# Mutating a minibinder against sirohydrochlorin chelatase

The target is sirohydrochlorin chelatase from Larsenimonas.

Target sequence: MKTAYVLMAHGSPDTQWQQPFQELEAHLKQRAEARVEMAYMELCDPLLEDTIANLDKEGFERIDILPLFFAVGRHLRKDVPAQIEAMSERHPGLSIQLMPPVGQHPAFTDALIRIIEEGIGGQNVD

Starting binder: MELTPEEQAQRARRLLLALLEKMQNGQPVDEEEADEALRAAFRSGDKELTLIVRIVYATILSDPPQ

Folding the sequences together gives this model.
Amino acid sequence: MKTAYVLMAHGSPDTQWQQPFQELEAHLKQRAEARVEMAYMELCDPLLEDTIANLDKEGFERIDILPLFFAVGRHLRKDVPAQIEAMSERHPGLSIQLMPPVGQHPAFTDALIRIIEEGIGGQNVD
Amino acid sequence: MELTPEEQAQRARRLLLALLEKMQNGQPVDEEEADEALRAAFRSGDKELTLIVRIVYATILSDPPQ
């Protein structure tokens, strides 16, 4: 099954704020053998819908979307599933799956714990 | 007065902790506060810290206070 992975983030009109995701995407494309694309819900390109349409045209059969979010809020719980449903109807040969947010993965939790411990151990508490 | 990269990293960590505490307690998070956390992370040069702060930042943007 020809599968692609889409890293999905909330966009920003400030282009410097895309840089951490662009760097992540570049590193993953160098290391991964699977197709990886970065896409944004809004405010900057490439938009999720456009990315999905392009992958469909290239013959991909499955897309796993990884949300680059700490947690699922109300918008992500409702808006993204509705958007995925609409895209699935427009692309009937394509299986689109929404993965849990990256912030819910144990590896992210481990990194966050390290950051918290370092912040508490600092000389000032703001 | 200029902060060193490590001082910027520590500032970013403390701001991140404050943001997470507000999110946990249901308190509103000011976008300027979140912007400052991200700016400090960028200035630190710590790529992992910056990515983590950006992911939290994205969550704040996508779930604004009621």
């Amino acid at each position: 099954m020809k599968t692609a992975y889409v890293l999905m983030a909330h966009g920003s009109p400030d282009t410097q704020w895309q840089q951490p995701f662009q760097e992540l995407e570049a590193h993953l494309k160098q290391r991964a053998e699977a197709r990886v694309e970065m896409a944004y819900m809004e405010l900057c390109d490439p938009l999720l819908e456009d990315t999905i349409a392009n992958l469909d045209k290239e013959g991909f059969e499955r897309i796993d979307i990884l949300p680059l979010f700490f947690a699922v809020g109300r918008h992500l719980r409702k808006d993204v599933p509705a958007q995925i449903e609409a895209m699935s109807e427009r692309h009937p040969g394509l299986s689109i799956q929404l993965m849990p947010p990256v912030g819910q993965h144990p590896a992210f939790t481990d990194a966050l714990i390290r950051i918290i411990e370092e912040g508490i151990g600092g000389q000032n508490v703001d | 007065m200029e902060l060193t990269p490590e001082e910027q990293a520590q500032r970013a960590r403390r701001l991140l902790l404050a943001l997470l505490e507000k999110m946990q307690n249901g308190q509103p998070v000011d976008e300027e506060e979140a912007d400052e956390a991200l700016r400090a992370a960028f200035r630190s040069g710590d790529k992992e810290l910056t990515l983590i702060v950006r992911i939290v930042y994205a969550t704040i943007l996508s779930d604004p206070p009621q």

Every structure and binding change here was predicted by a model, and none was measured.

## 1. Q10K

Q10K against the parent: a large advantage to the parent in predicted binding. In the binder's first helix, Q10 had hydrogen-bonded to the backbone of target E118 and G119 and rested against G122. The variant could not be placed reliably, perhaps because lysine cannot reproduce an amide's bonding geometry.

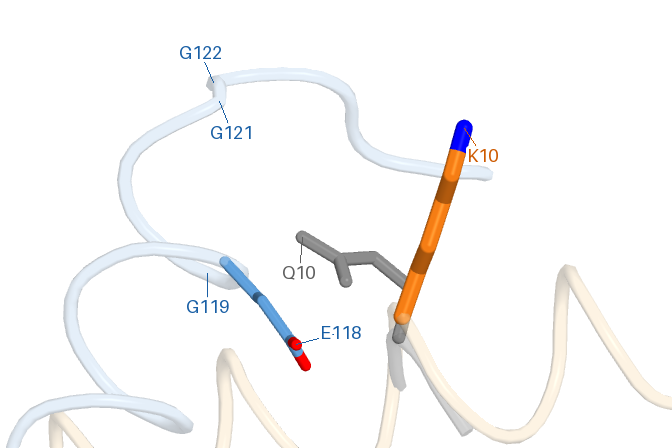
Q10K near target E118, G119 and G122, with the old side chain gray, the new one orange and target residues blue. Dashes in these pictures mark polar contacts in a single prediction; the discussion ignores those that don't recur across predictions.

## 2. F42Q and V56L

The predicted effect of F42Q with V56L on binding was strongly detrimental. Binder F42, in the second helix, had covered target W17, Q19 and P20, while V56, in the third, met target F70. No dependable complex emerged, and either added polarity or added bulk could have been responsible.

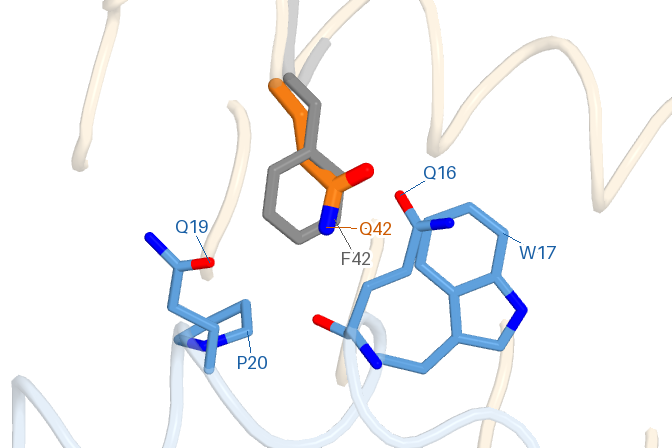
F42Q overlaid on the parent's pose, near target Q16, W17, Q19 and P20.

## 3. Q66N

Introduced into this binder, Q66N was a neutral change for predicted binding. The binder's last residue had only grazed target R74, and the shorter asparagine found no lasting partner. Binder Y57 also left target W17, apparently at little cost.

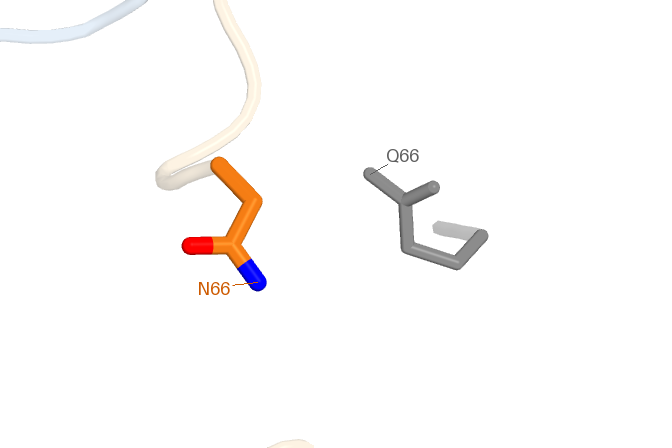
Q66N, with the old binder overlaid on the new pose and no target residue close enough to draw.

## 4. L61F and Q66L

With L61F and Q66L, predicted affinity fell far below the parent's. Binder L61 had leaned on target H10 from the third helix, and the model gave the variant no clear placement. Since Q66 had hardly engaged the target, crowding by the phenylalanine ring is the likelier cause, though it was not tested alone.

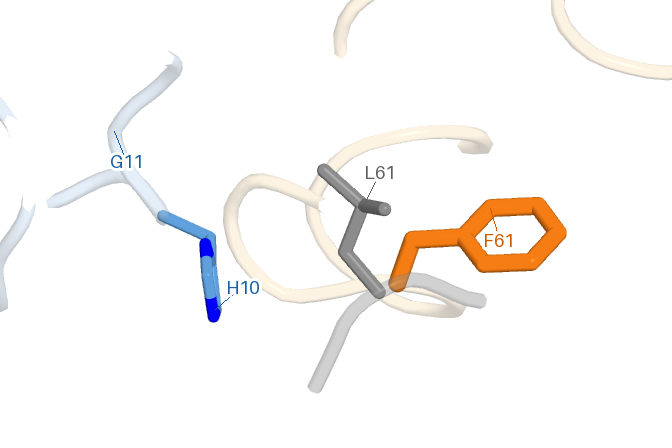
L61F overlaid on the parent's pose, beside target H10 and G11.

## 5. R14S, T59V and S62T

Per the model, R14S, T59V and S62T together probably lowered affinity sharply. Binder R14 had only skimmed the target, S62 had touched target H10, and T59 had hydrogen-bonded to the backbone of target F70. Valine lacks threonine's hydroxyl, a possible reason why no convincing binding mode remained.

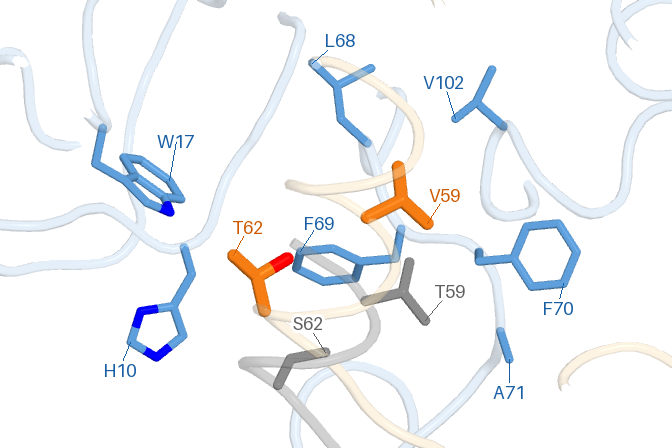
T59V and S62T near target H10, F69, F70 and A71.

## 6. Q10H, R13Y and R14Y

After Q10H, R13Y and R14Y, the modelled interface was plausibly far less stable. Three rings replaced flexible polar side chains on the binder's first helix, where Q10 had bonded to the target backbone and R13 had formed a salt bridge with target E118. Tyrosine cannot supply that charge, but the uncertain structure left the cause open.

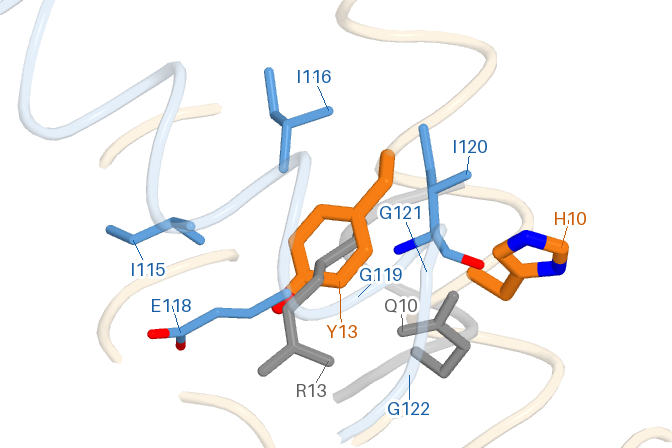
R13Y and Q10H near target I115, E118, G119 and G122.

## 7. K47R and R54A

K47R with R54A against the parent: a tie in predicted binding. Both sit on the binder's third helix. R47 failed to keep the lysine's salt bridge to target E23. A54 gave up the arginine's hydrogen bonds to the backbone of target H10 and W17 but still touched P20 and F21. Those polar links seemed dispensable.

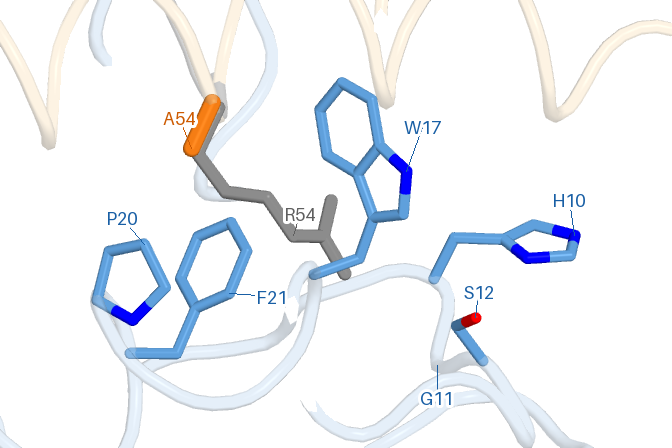
R54A near target H10, W17, P20 and F21.

## 8. R13A

The predicted effect of R13A on binding was detrimental. Binder R13 had lain along target I115, E118 and G119, pairing its charge with E118. Alanine offers neither the reach nor the charge, which may explain why the model could not settle on a complex.

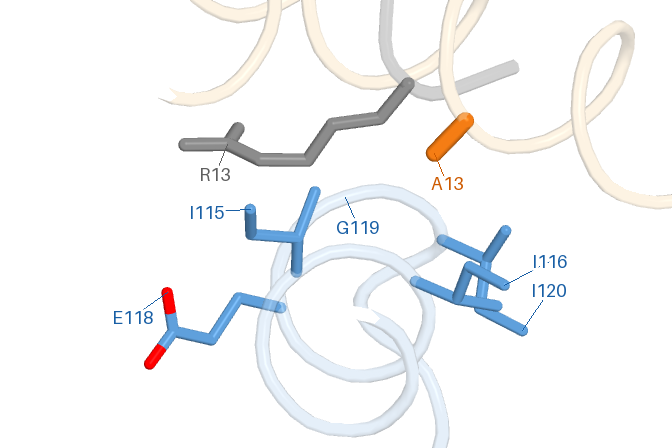
R13A beside target I115, E118 and G119.

## 9. R54Y and A58L

Introduced together, R54Y and A58L were a setback for predicted binding. Binder R54 had met target P20 and F21, and A58, one turn along, had touched target F69. The variant's placement was uncertain. Two bulky hydrophobic side chains so close together may have overfilled the space.

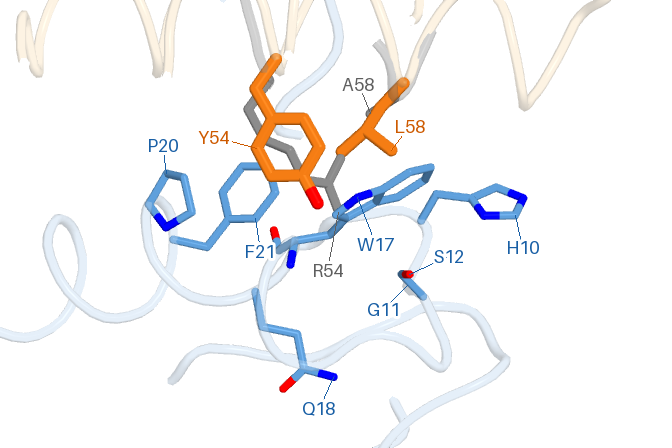
R54Y and A58L near target H10, W17, P20 and F21.

## 10. K47S

With K47S, the parent's predicted affinity was retained. Serine barely reached target E23, so the salt bridge disappeared again. Elsewhere, binder R14 bonded to the backbone of target G122 and binder S62 met target H75. Either these compensated or the charge pair had contributed little.

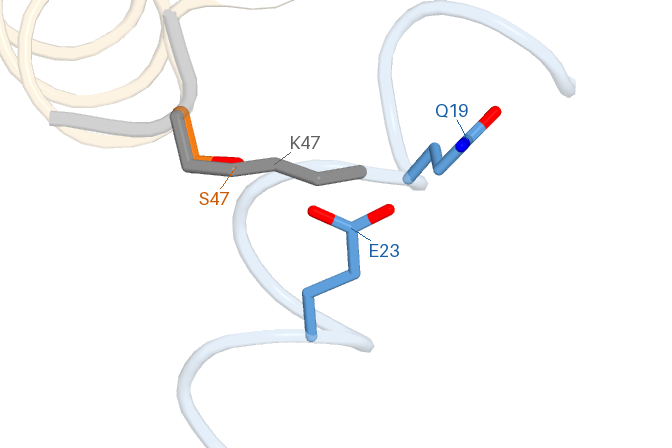
K47S near target Q19 and E23.

## 11. I52T

Per the model, I52T probably lowered affinity a great deal. From the binder's third helix, I52 had nestled against target F108, A111 and I115. No trustworthy pose was found with threonine, whose hydroxyl would presumably be costly to bury in such a hydrophobic patch.

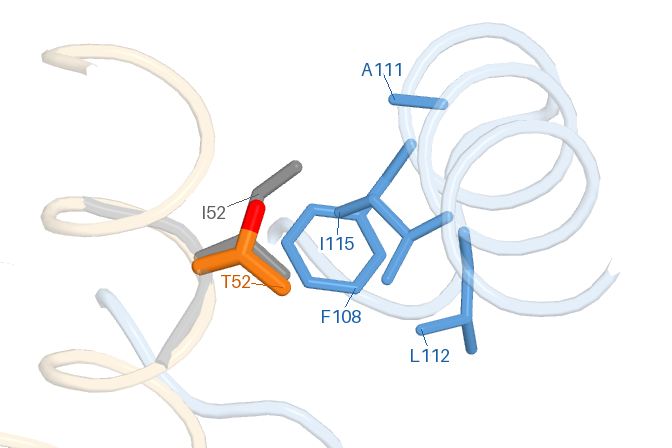
I52T overlaid on the parent's pose, among target F108, A111, L112 and I115.

## 12. L17Y, L38Y and I52V

After L17Y, L38Y and I52V, the modelled interface was plausibly as stable as before. Binder Y17 kept target I116 and traded G119 for I120. Binder Y38 spread from target W17 to Q16 and P20, bonding to the Q16 backbone. Binder V52 lost target A111 but held F108 and I115. Gains and losses may have cancelled.

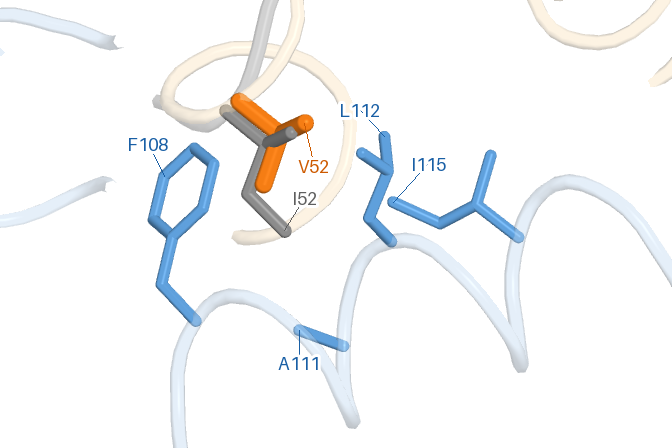
I52V facing target F108, A111, L112 and I115.

## 13. A58D

A58D against the parent: advantage to the variant in predicted binding, making it the new parent. Alanine had rested on target F69, whereas aspartate only brushed A9, H10, F21 and F69. Binder D63 gained a hydrogen bond to the backbone of target G73, and binder Y57 left target W17. The aspartate's faint contacts did not explain the improvement.

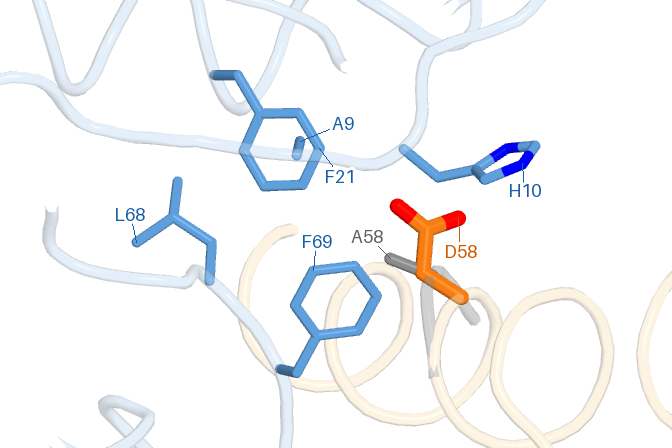
A58D near target A9, H10, F21 and F69.

## 14. L20V and R54A

The predicted effect of L20V with R54A on binding was favorable, and both were carried forward. In the binder's first helix, V20 kept the leucine's contacts with target F70 and L112. A54 lost a bond to the target W17 backbone but sat against P20 and F21, while binder D58 settled against target A9.

R54A had been part of a tie earlier. Removing the arginine may have helped once D58 was its neighbor, but L20V could equally be responsible.

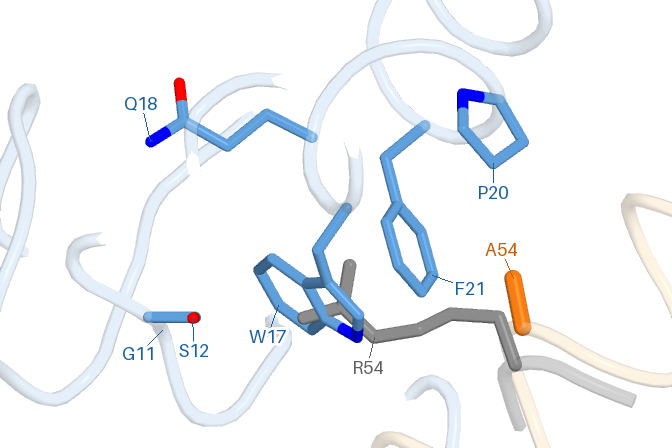
R54A near target W17, P20 and F21.

## 15. R13A, I52L and D63S

Introduced together, R13A, I52L and D63S were a major setback for predicted binding. Binder A13 lost the salt bridge to target E118, and nearby Q10 lost both its bonds to the target backbone. Binder L52 added target L112 to F108 and I115, while the loop residue at 63 stayed marginal. R13A had already hurt alone, making it a suspect.

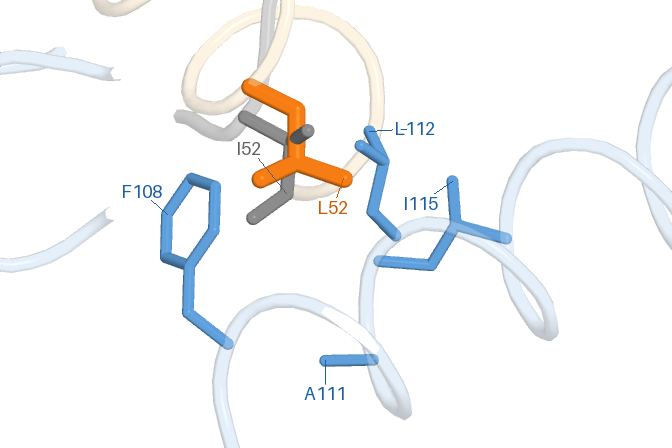
I52L among target F108, A111, L112 and I115.

## 16. S62Y

With S62Y, predicted affinity stayed about level with the parent's. Serine had touched only target H75. Tyrosine also reached H10, M41 and F69, and a backbone hydrogen bond formed with H75. However, binder D58 withdrew from target A9 and F21, and binder L61 from target H10, possibly offsetting the ring's broader contact.

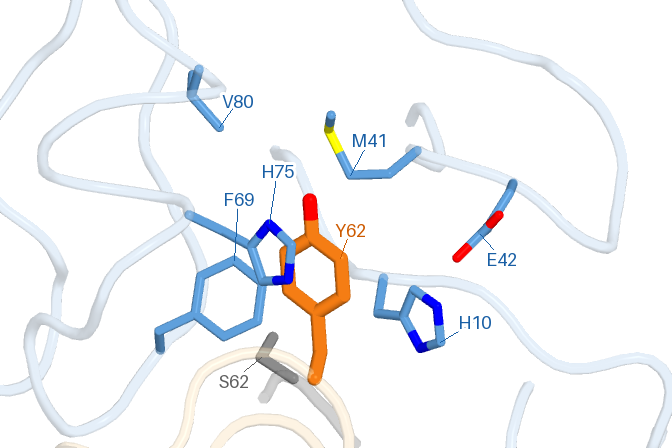
S62Y near target H10, M41, F69 and H75.

## 17. L17M, F42W and I52V

Per the model, L17M, F42W and I52V together probably lowered affinity. Binder M17 added target I120 to I116, and V52 kept target F108 and I115. Binder W42, though larger than phenylalanine, lost target Q16 and P20, retaining only Q19. A poor fit for tryptophan is one possible explanation.

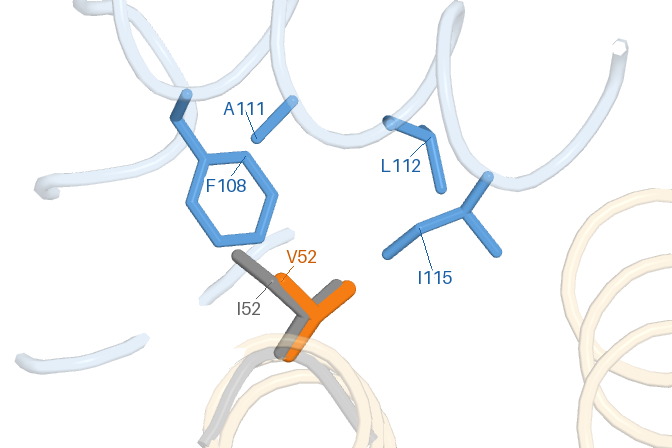
I52V beside target F108, L112 and I115.

## 18. F42S, Y57N and D58Y

After F42S, Y57N and D58Y, the modelled interface was plausibly much less stable. Binder S42 no longer held the target, although N57 still touched target W17. Binder Y58 reached target G11 and S12 but lacked the hydrogen bond to the H10 backbone that aspartate had by then formed. Losing that bond or the packing at 42 could have mattered.

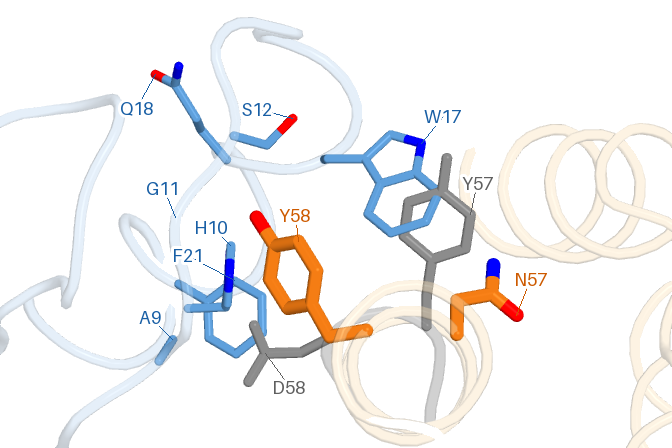
D58Y and Y57N near target A9, H10, G11, W17 and F21.

## 19. F42M, Y57R and S62Y

F42M, Y57R and S62Y against the parent: a large advantage to the variant in predicted binding, so all three were kept. Binder M42 shifted from target Q16 and Q19 to W17 while keeping P20. Binder R57 stayed on target W17, and binder D35 joined it. Binder Y62 met target H10, with a backbone hydrogen bond to H75.

Flexible methionine may mold well to tryptophan, and arginine can interact favorably with aromatic rings. S62Y alone had been neutral, so the gain presumably needed at least one of the other mutations.

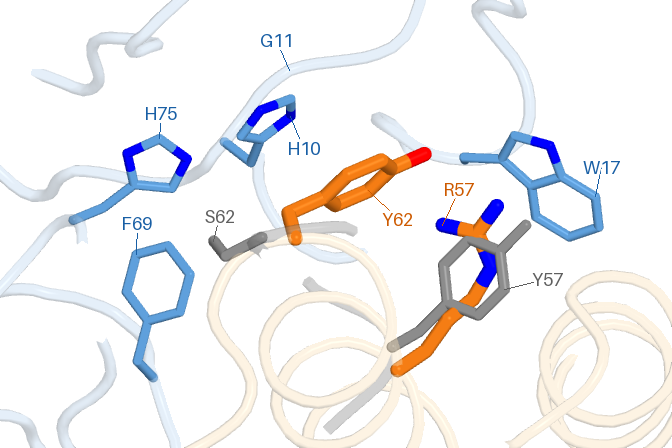
S62Y and Y57R near target H10, W17, F69 and H75.

## What the target wants

The last variant was the best overall, with predicted binding far above the start's and a confidently modelled interface. It carried L20V, F42M, R54A, Y57R, A58D and S62Y.

Final binder: MELTPEEQAQRARRLLLALVEKMQNGQPVDEEEADEALRAAMRSGDKELTLIVAIVRDTILYDPPQ

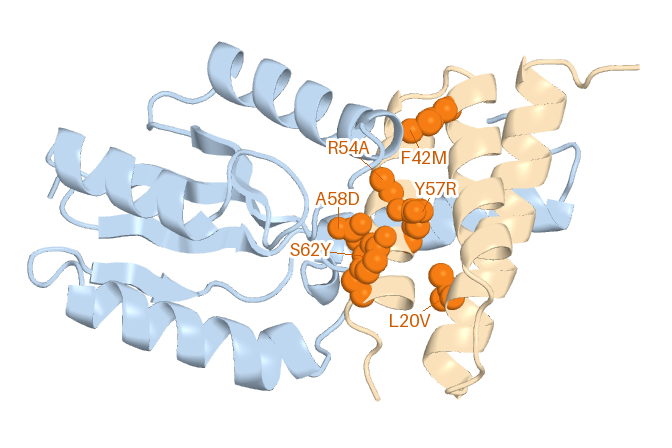
The final complex, with the target pale blue, the binder pale orange and side chains that differ from the start as orange spheres.

The predictions favor a hydrophobic center on the binder's third helix. Binder L51 met target F21 and L24, I52 met F108, A111 and I115, and I55 met L68, F69, F70, V102 and F108. Of these, only position 52 was varied, and it appeared to need a nonpolar side chain.

Around that center, they favor specific polar anchors: binder Q10 on the backbone of target E118 and G119, R13 paired with target E118, D58 on the target H10 backbone, and T59 on the target F70 backbone. Near target W17 and P20, the preferred combination was flexible M42, small A54 and positively charged R57, with Y62 farther along at target H10. Binder positions 47 and 66 tolerated the changes tried alone.

The clearest things to avoid, by these predictions, are lysine at binder position 10, alanine at 13 and threonine at 52. Bulky residues at 58, and glutamine, serine or tryptophan at 42, also appeared only in losing variants, though always alongside other mutations.